# A nanobody against ribosomal protein uS8

The target was small ribosomal subunit protein uS8 from Solibacter usitatus: MTSDPIADMLTRVRNAIQARHPKVDVPASKLKAEIARILKEEGYITNFKVAEEGAKKTIKIYLKYANNNSPVISAIERVSRPGCRVYVGQTDIPRVLGGMGINILTTPRGVMTGRDAHKEHLGGEILCRVW

The starting nanobody was: QVQLQESGGGLVQPGGSLRLSCAASGSVDSSYIMGWYRQDPGKGRELVALIAPNGNTKYAGSVKGRFTISRDNAKNTVYLEMSSLKPEDTAVYYCNAVKFLEGLGIDEFWGQGTQVTVSS

This is the structural model for those sequences.
């Protein structure tokens, strides 16, 4: 049993990128699918699909590489974790690398980027940062 | 003690080229994200270019195709090769070093800035 399923997802993505794999599979959950959605919308991944393989649901994440074979995701890092949760108010959401990267948050209105949370006047828990 | 020492700024004609250098010392090493920002008087600093520890680069749209960031880990130095310079590129250019720590922790350093002026 994984004590931090989000950290597990991020580690699988990071390892697949280091190996230059075209895709990576992670066990599905609603929260992981929302993270994948934001990664696609922000241009970090090509696409994702949720598939059933027997009794299990899996998210298939299609990784994105630039023309020089460098990964579009330079880093993906867990911020909030069990035992050390990180919450911010809407005015305290940090920028990532001057806006070149993103934070992904859970908020009362759902999972969104820090930029969108600020526009919606929402704070929340910072799940991860991507850049 | 960490220092970021910029050099290479100056006056250049439109269409010209410059190479900025930023020599890092102290605890700043190849694990830091290095970057260049620029600032007009009375305005905020805007991102120009970044280079990640794994060598990936990112550029502001206004400079893509004209500027190139690179890093020499042996010399602990980052460069900004600027070509096809325009008057709009006139600014003070700042070197930046960033490392993300646990949670919201951040280790960030700035240079003193170097002036680039593009005019006839």
């Amino acid at each position: 049993m994984t004590s931090d399923p989000i950290a597990d997802m991020l580690t699988r993505v990071r390892n697949a990128i280091q190996a230059r794999h075209p895709k990576v599979d992670v066990p599905a959950s609603k929260l992981k699918a929302e993270i994948a959605r934001i990664l696609k919308e922000e241009g970090y991944i090509t696409n994702f699909k949720v598939a059933e393989e027997g009794a299990k649901k899996t998210i298939k994440i299609y990784l994105k590489y630039a023309n020089n074979n460098s990964p579009v995701i330079s880093a993906i890092e867990r911020v909030s974790r069990p035992g050390c949760r990180v919450y911010v108010g809407q005015t305290d959401i940090p920028r990532v690398l001057g806006g070149m990267g993103i934070n992904i948050l859970t908020t009362p209105r759902g999972v969104m980027t820090g930029r969108d949370a600020h526009k919606e006047h929402l704070g929340g828990e910072i799940l991860c940062r991507v850049w | 003690q960490v220092q970021l020492q910029e050099s290479g700024g100056g006056l250049v004609q439109p269409g010209g080229s410059l190479r900025l250098s930023c020599a890092a010392s102290g605890s700043v090493d190849s694990s830091y994200i290095m970057g260049w920002y620029r600032q007009d008087p009375g305005k905020g600093r805007e991102l120009v270019a970044l280079i990640a520890p794994n060598g990936n680069t990112k550029y502001a749209g206004s400079v893509k195709g004209r500027f190139t960031i690179s890093r020499d880990n042996a010399k602990n130095t980052v460069y900004l090769e600027m070509s096809s310079l325009k008057p709009e590129d006139t600014a003070v250019y700042y070197c930046n070093a960033v490392k993300f720590l646990e949670g919201l922790g951040i280790d960030e350093f700035w240079g003193q800035g170097t002036q680039v002026t593009v005019s006839s």

## The site

The site spanned strands and loops of uS8, with a hydrophobic patch of Leu97, Met100 and Trp131 flanked by Ser74, Arg81, Val86 and Arg129. The nanobody's Ile33 (CDR1), Leu47 (framework), Leu50 (CDR2) and Phe100 (CDR3) covered much of that patch. Numbering is sequential along each chain, without an antibody scheme.

All structures and outcomes came from computer predictions, and none was measured. Each design was built on and compared with the template, the best design up to that point. Substitutions are always in the nanobody.

## CDR3 and its surroundings

The first design changed lysine 58 to arginine and phenylalanine 100 to leucine. Predicted binding was greatly reduced. In the template, Lys58 in CDR2 lay against the target's Met100, and Phe100 against its Leu97, Arg129 and Trp131. Leucine lacks the flat ring that suits such neighbours, but the variant could not be placed reliably, so its contacts were unknown.

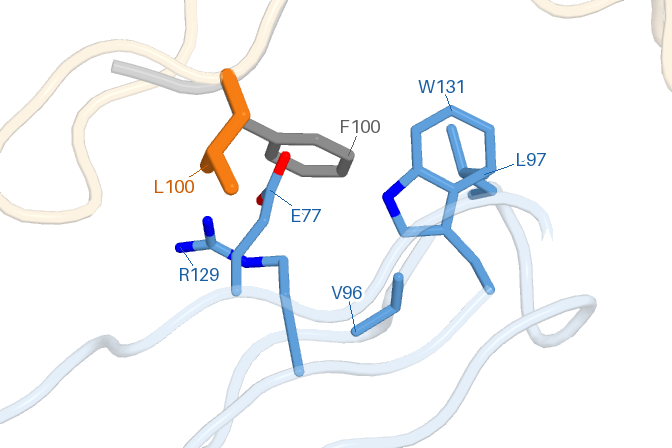
Phenylalanine 100 to leucine, overlaid on the template's pose, with the old side chain gray, the new one orange and target residues including Leu97, Arg129 and Trp131 blue. These views use one predicted model apiece and draw its polar contacts as dashes; the text follows the consensus of the predictions, so the two can differ.

Changing phenylalanine 100 to isoleucine and leucine 101 to valine also gave a far poorer predicted binder. No dependable complex emerged. Leu101 had only grazed the target's Arg129, which made the lost ring at 100 the likelier cause.

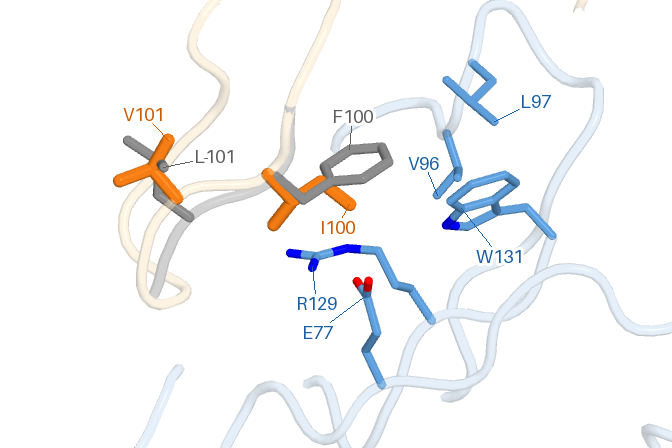
Phenylalanine 100 to isoleucine and leucine 101 to valine, overlaid on the template's pose near target Leu97, Arg129 and Trp131.

With lysine 58 to arginine and glycine 103 to lysine, predicted affinity fell steeply. The backbone of Gly103 had hydrogen-bonded to the target's Arg129, and a long, positive side chain may have fitted badly there. The binding mode was uncertain, however, and Arg58 could equally have been responsible.

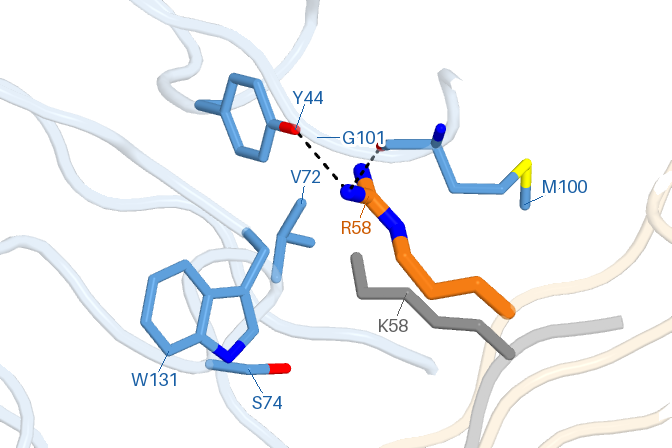
Lysine 58 to arginine, with target Val72, Ser74, Met100 and Trp131.

Serine 31 to aspartate in CDR1, with glycine 105 to phenylalanine in CDR3, made the modelled interaction much weaker. Neither original residue had a consistent target contact, and the variant had no trustworthy pose, so contacts offered no explanation. Glycine allows backbone angles that other residues resist, and its loss may have reshaped CDR3.

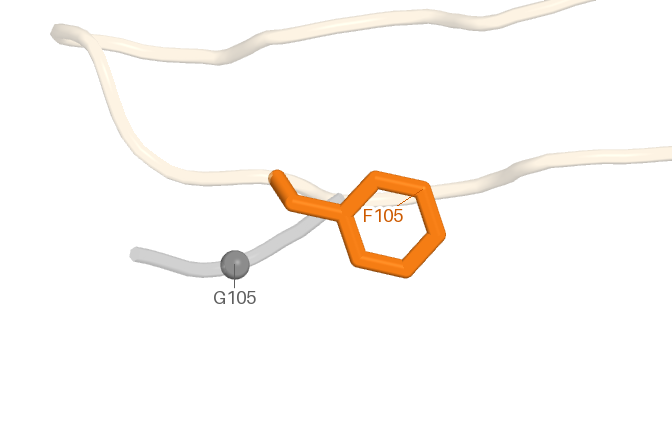
Glycine 105 to phenylalanine, overlaid on the template's pose, with no target residue near enough to draw.

## CDR2 and the loops beside it

Leucine 50 to aspartate and asparagine 54 to methionine were together predicted to diminish binding severely. Leu50 had nestled against the target's Leu97 and Met100, while Asn54 only brushed its Ser74. The new complex was unresolved, but burying a carboxylate between hydrophobic side chains would probably be costly.

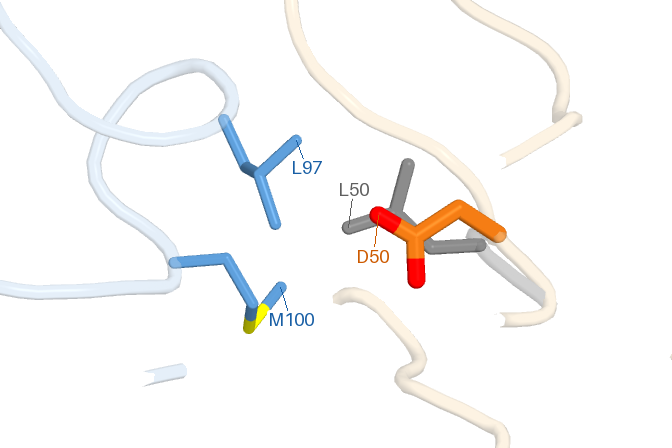
Leucine 50 to aspartate, overlaid on the template's pose beside target Leu97 and Met100.

When leucine 50 went to phenylalanine and leucine 101 to tyrosine, predicted binding was essentially unchanged. Phe50 kept the contacts with the target's Leu97 and Met100 and also reached Trp131, although the nanobody's Lys58 lost its contact with Met100. Tyr101 remained at the fringe of the target's Arg129. Position 50 apparently had room for a ring, but the starting sequence stayed the template.

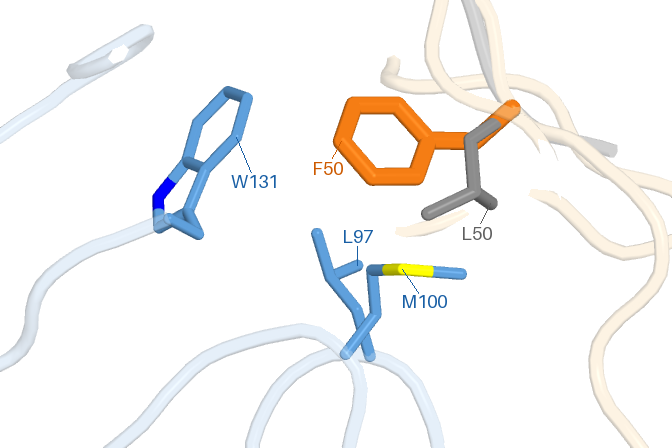
Leucine 50 to phenylalanine, with target Leu97, Met100 and Trp131.

Proline 53 to alanine with asparagine 56 to arginine yielded a poorer predicted binder. Asn56 had hydrogen-bonded to the target's Ser74 and Pro71 backbone, whereas Arg56 lay along Val72 and bonded to that backbone instead. Position 53 lost its faint contact with the target's Trp131, and the nanobody's Ala52 stopped resting on the same ring. Either the longer side chain or the missing proline may have shifted CDR2.

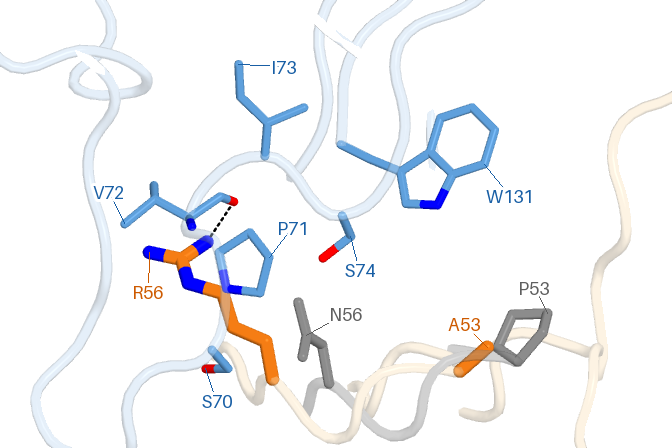
Asparagine 56 to arginine and proline 53 to alanine, with target Pro71, Val72, Ser74 and Trp131.

The next design changed alanine 52 to isoleucine and glutamate 102 to arginine. Predicted affinity rose, and this became the template. The contacts did not explain the gain. Ala52 had sat against the target's Trp131, while Ile52 only skimmed Trp131 and Ser74. A salt bridge from Glu102 to the target's Arg81 gave way to two nearby positive charges, and the nanobody's Val98 eased away from target Leu97. Neither substitution could be credited alone, but the salt bridge was evidently dispensable.

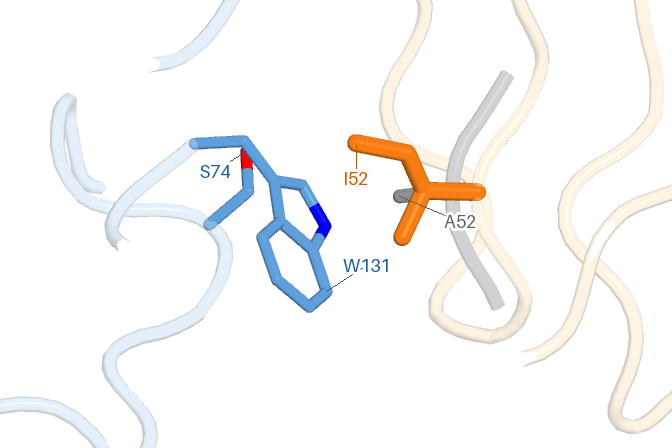
Alanine 52 to isoleucine, with target Ser74 and Trp131.

On this template, leucine 50 to glutamine and asparagine 54 to glutamine sharply reduced predicted binding. No convincing pose was found. As with aspartate, a polar group probably suited the target's Leu97 and Met100 poorly, although both designs had also replaced Asn54.

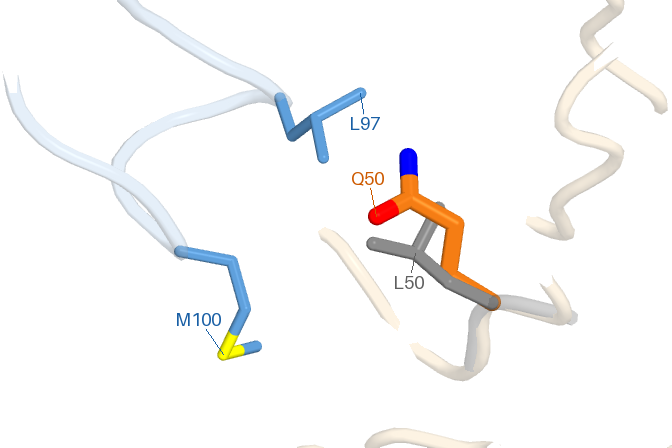
Leucine 50 to glutamine, overlaid on the template's pose beside target Leu97 and Met100.

Leucine 50 to isoleucine plus glycine 103 to alanine left the modelled interaction about as strong as before. Ile50 met the target's Leu97 and Met100 as leucine had. Ala103 preserved the backbone hydrogen bond to the target's Arg129, and the backbone of the nanobody's Leu101 joined in. These conservative substitutions were tolerated but not kept.

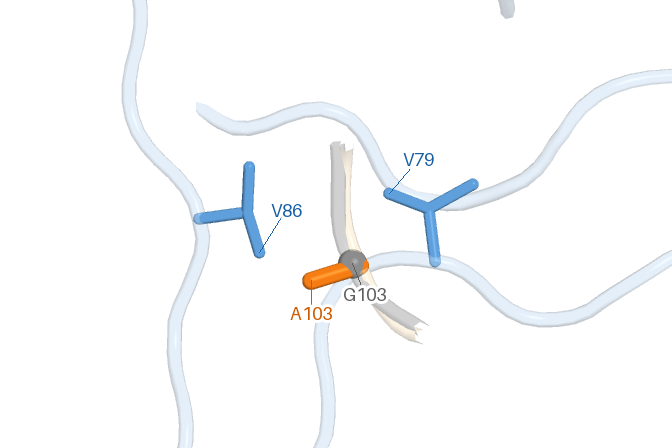
Glycine 103 to alanine, with target Val79 and Val86.

Lysine 58 to methionine and tyrosine 59 to methionine made little difference to predicted affinity. Met58 lay against the target's Met100, as lysine had, and added Trp131, while position 59 stayed marginal. This suggested that a slender chain served at 58 with or without a charge. The template was retained.

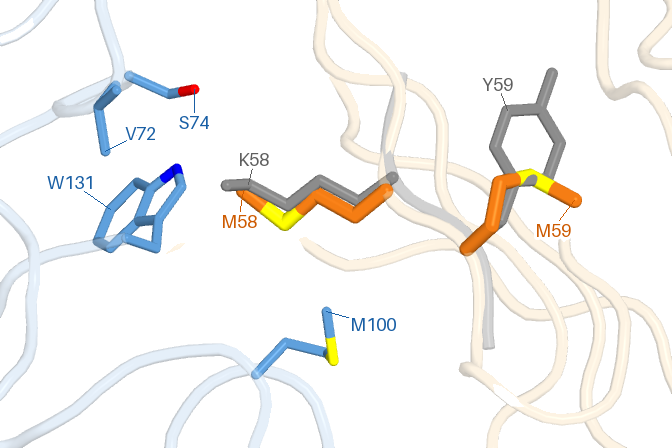
Lysine 58 to methionine and tyrosine 59 to methionine, with target Met100 and Trp131.

## CDR1, CDR3 and the Leu97–Trp131 patch

Valine 28 to isoleucine in CDR1 and isoleucine 106 to lysine in CDR3 were predicted to boost binding, and both were carried into a new template. Neither position made a lasting target contact before or after. Elsewhere, hydrogen bonds were gained from the nanobody's Asn56 to the target's Ser74, as in the starting design, and from its Leu101 backbone to the target's Arg129. The benefit was probably indirect, perhaps through the way the loops sat.

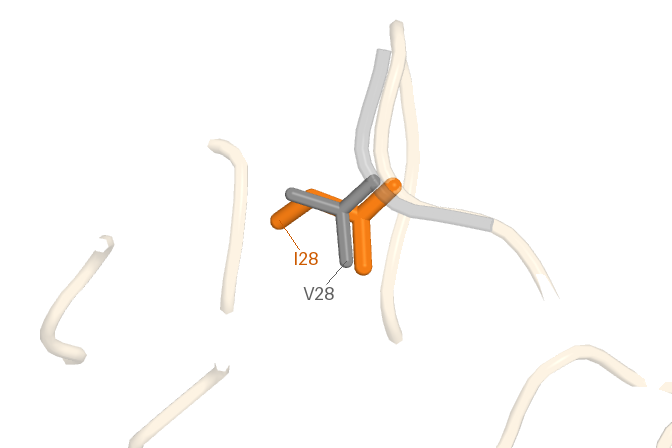
Valine 28 to isoleucine, with no target residue near enough to draw.

After isoleucine 33 was changed to valine and phenylalanine 100 to proline, the modelled interaction got far weaker. Val33 kept the target's Leu97 but no longer reached Trp131, while Pro100 kept Trp131 and lost Leu97 and Arg129. A new hydrogen bond from the nanobody's Asn54 to the target's Ser74 did not compensate. The smaller side chains seemed to leave the patch poorly covered.

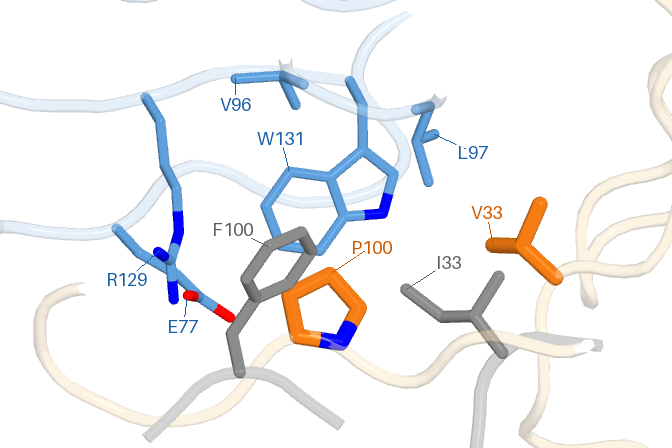
Phenylalanine 100 to proline and isoleucine 33 to valine, with target Leu97, Arg129 and Trp131.

Returning arginine 102 to glutamate while changing leucine 104 to proline lowered predicted affinity. Yet the contacts looked favorable: Glu102 restored the salt bridge with the target's Arg81, Pro104 still touched its Val86, and the nanobody's Tyr37 gained a hydrogen bond to the backbone of target Gly98. Proline may have strained CDR3, or arginine may have been preferable at 102 for reasons the contacts did not show.

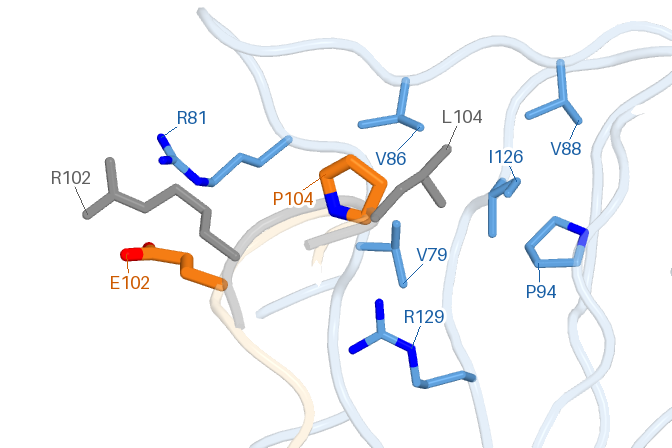
Leucine 104 to proline and arginine 102 to glutamate, with target Arg81, Val86 and Arg129.

A design with lysine 58 to tryptophan and phenylalanine 100 to tryptophan was a much poorer predicted binder. It did not settle into a credible complex. Position 100 was still aromatic, so the bulkier rings may have crowded the target, either at Met100 or among Leu97, Arg129 and Trp131.

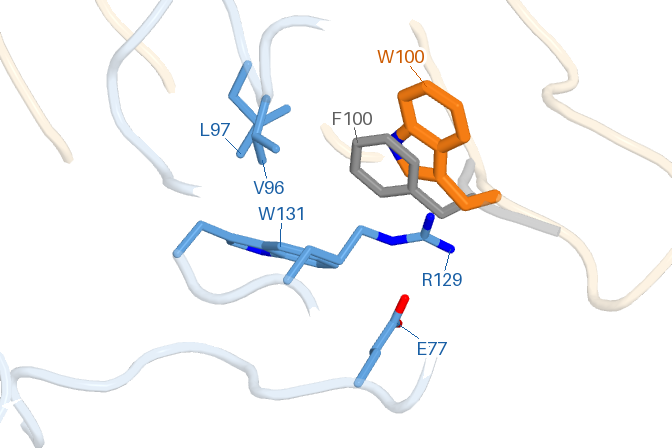
Phenylalanine 100 to tryptophan, overlaid on the template's pose near target Leu97, Arg129 and Trp131.

Phenylalanine 100 to leucine, now paired with glycine 103 to arginine, reduced predicted binding by a wide margin. Leu100 still touched the target's Leu97, Arg129 and Trp131. Arg103 gave up the backbone bond to Arg129, instead lying against the target's Cys84 and hydrogen-bonding to its backbone, while the nanobody's Leu104 gained target Val79, Pro94 and Ile126. The loop tip appeared to have moved, and its new contacts did not offset the changes.

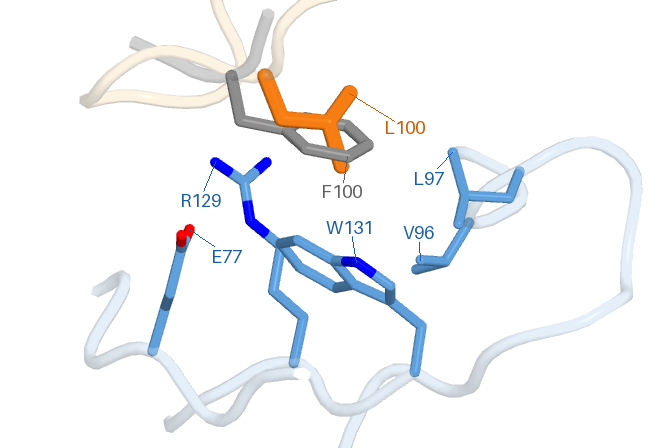
Phenylalanine 100 to leucine, with target Leu97, Arg129 and Trp131.

Predicted affinity fell heavily with tyrosine 59 to isoleucine and phenylalanine 100 to glycine. The complex could not be modelled with confidence. Tyr59 had hardly met the target's Met100, so the likelier cause was glycine, which left no side chain to fill the space beside the target's Leu97, Arg129 and Trp131.

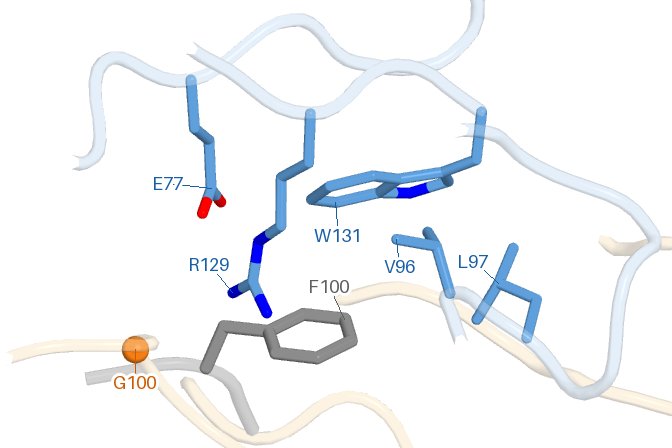
Phenylalanine 100 to glycine, overlaid on the template's pose near target Leu97, Arg129 and Trp131.

Isoleucine 33 to glutamate with valine 98 to leucine greatly weakened the modelled interaction. Ile33 had rested on the target's Leu97 and Trp131, with Val98 at the edge of Leu97. The variant's placement was unclear, but a charge on this hydrophobic surface was a plausible cause, as was crowding by the larger leucine.

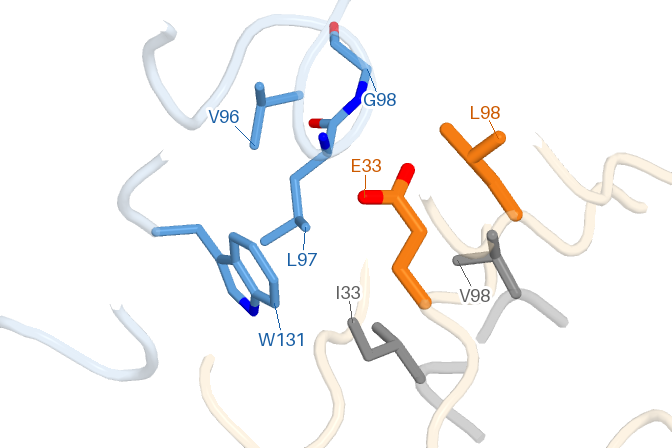
Isoleucine 33 to glutamate and valine 98 to leucine, with target Leu97 and Trp131.

## The interface as a whole

The best design carried valine 28 to isoleucine, alanine 52 to isoleucine, glutamate 102 to arginine and isoleucine 106 to lysine. It was a far better predicted binder than the starting nanobody, with moderate confidence in its modelled interface.

Its sequence was: QVQLQESGGGLVQPGGSLRLSCAASGSIDSSYIMGWYRQDPGKGRELVALIIPNGNTKYAGSVKGRFTISRDNAKNTVYLEMSSLKPEDTAVYYCNAVKFLRGLGKDEFWGQGTQVTVSS

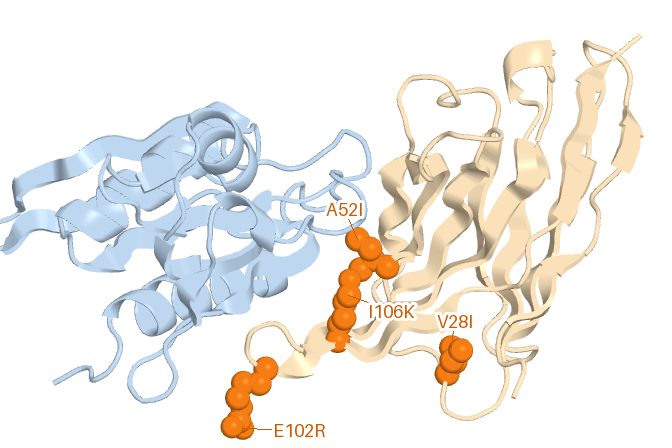
The whole final complex, with the target pale blue, the nanobody pale orange and side chains that differ from the start as orange spheres.

Because substitutions came in pairs, preferences at single positions remained inferences. The predictions favored hydrophobic cover for the target's Leu97, Met100 and Trp131, supplied by the nanobody's Ile33, Leu47, Leu50, Ile52 and Phe100. Every design that replaced Phe100 or Ile33 was a much poorer predicted binder. Position 50 accepted leucine, isoleucine or phenylalanine, and position 58 a slender lysine or methionine.

Around that patch, the predictions favored the nanobody's Asn56 facing the target's Ser74, Leu104 against its Val86, and backbone hydrogen bonds from positions 101 and 103 to its Arg129, with glycine or alanine at 103. A salt bridge to the target's Arg81 was not needed. They argued against polar or charged residues at nanobody positions 33 and 50, arginine or tryptophan at 58, long positive side chains at 103, and any departure from phenylalanine at 100.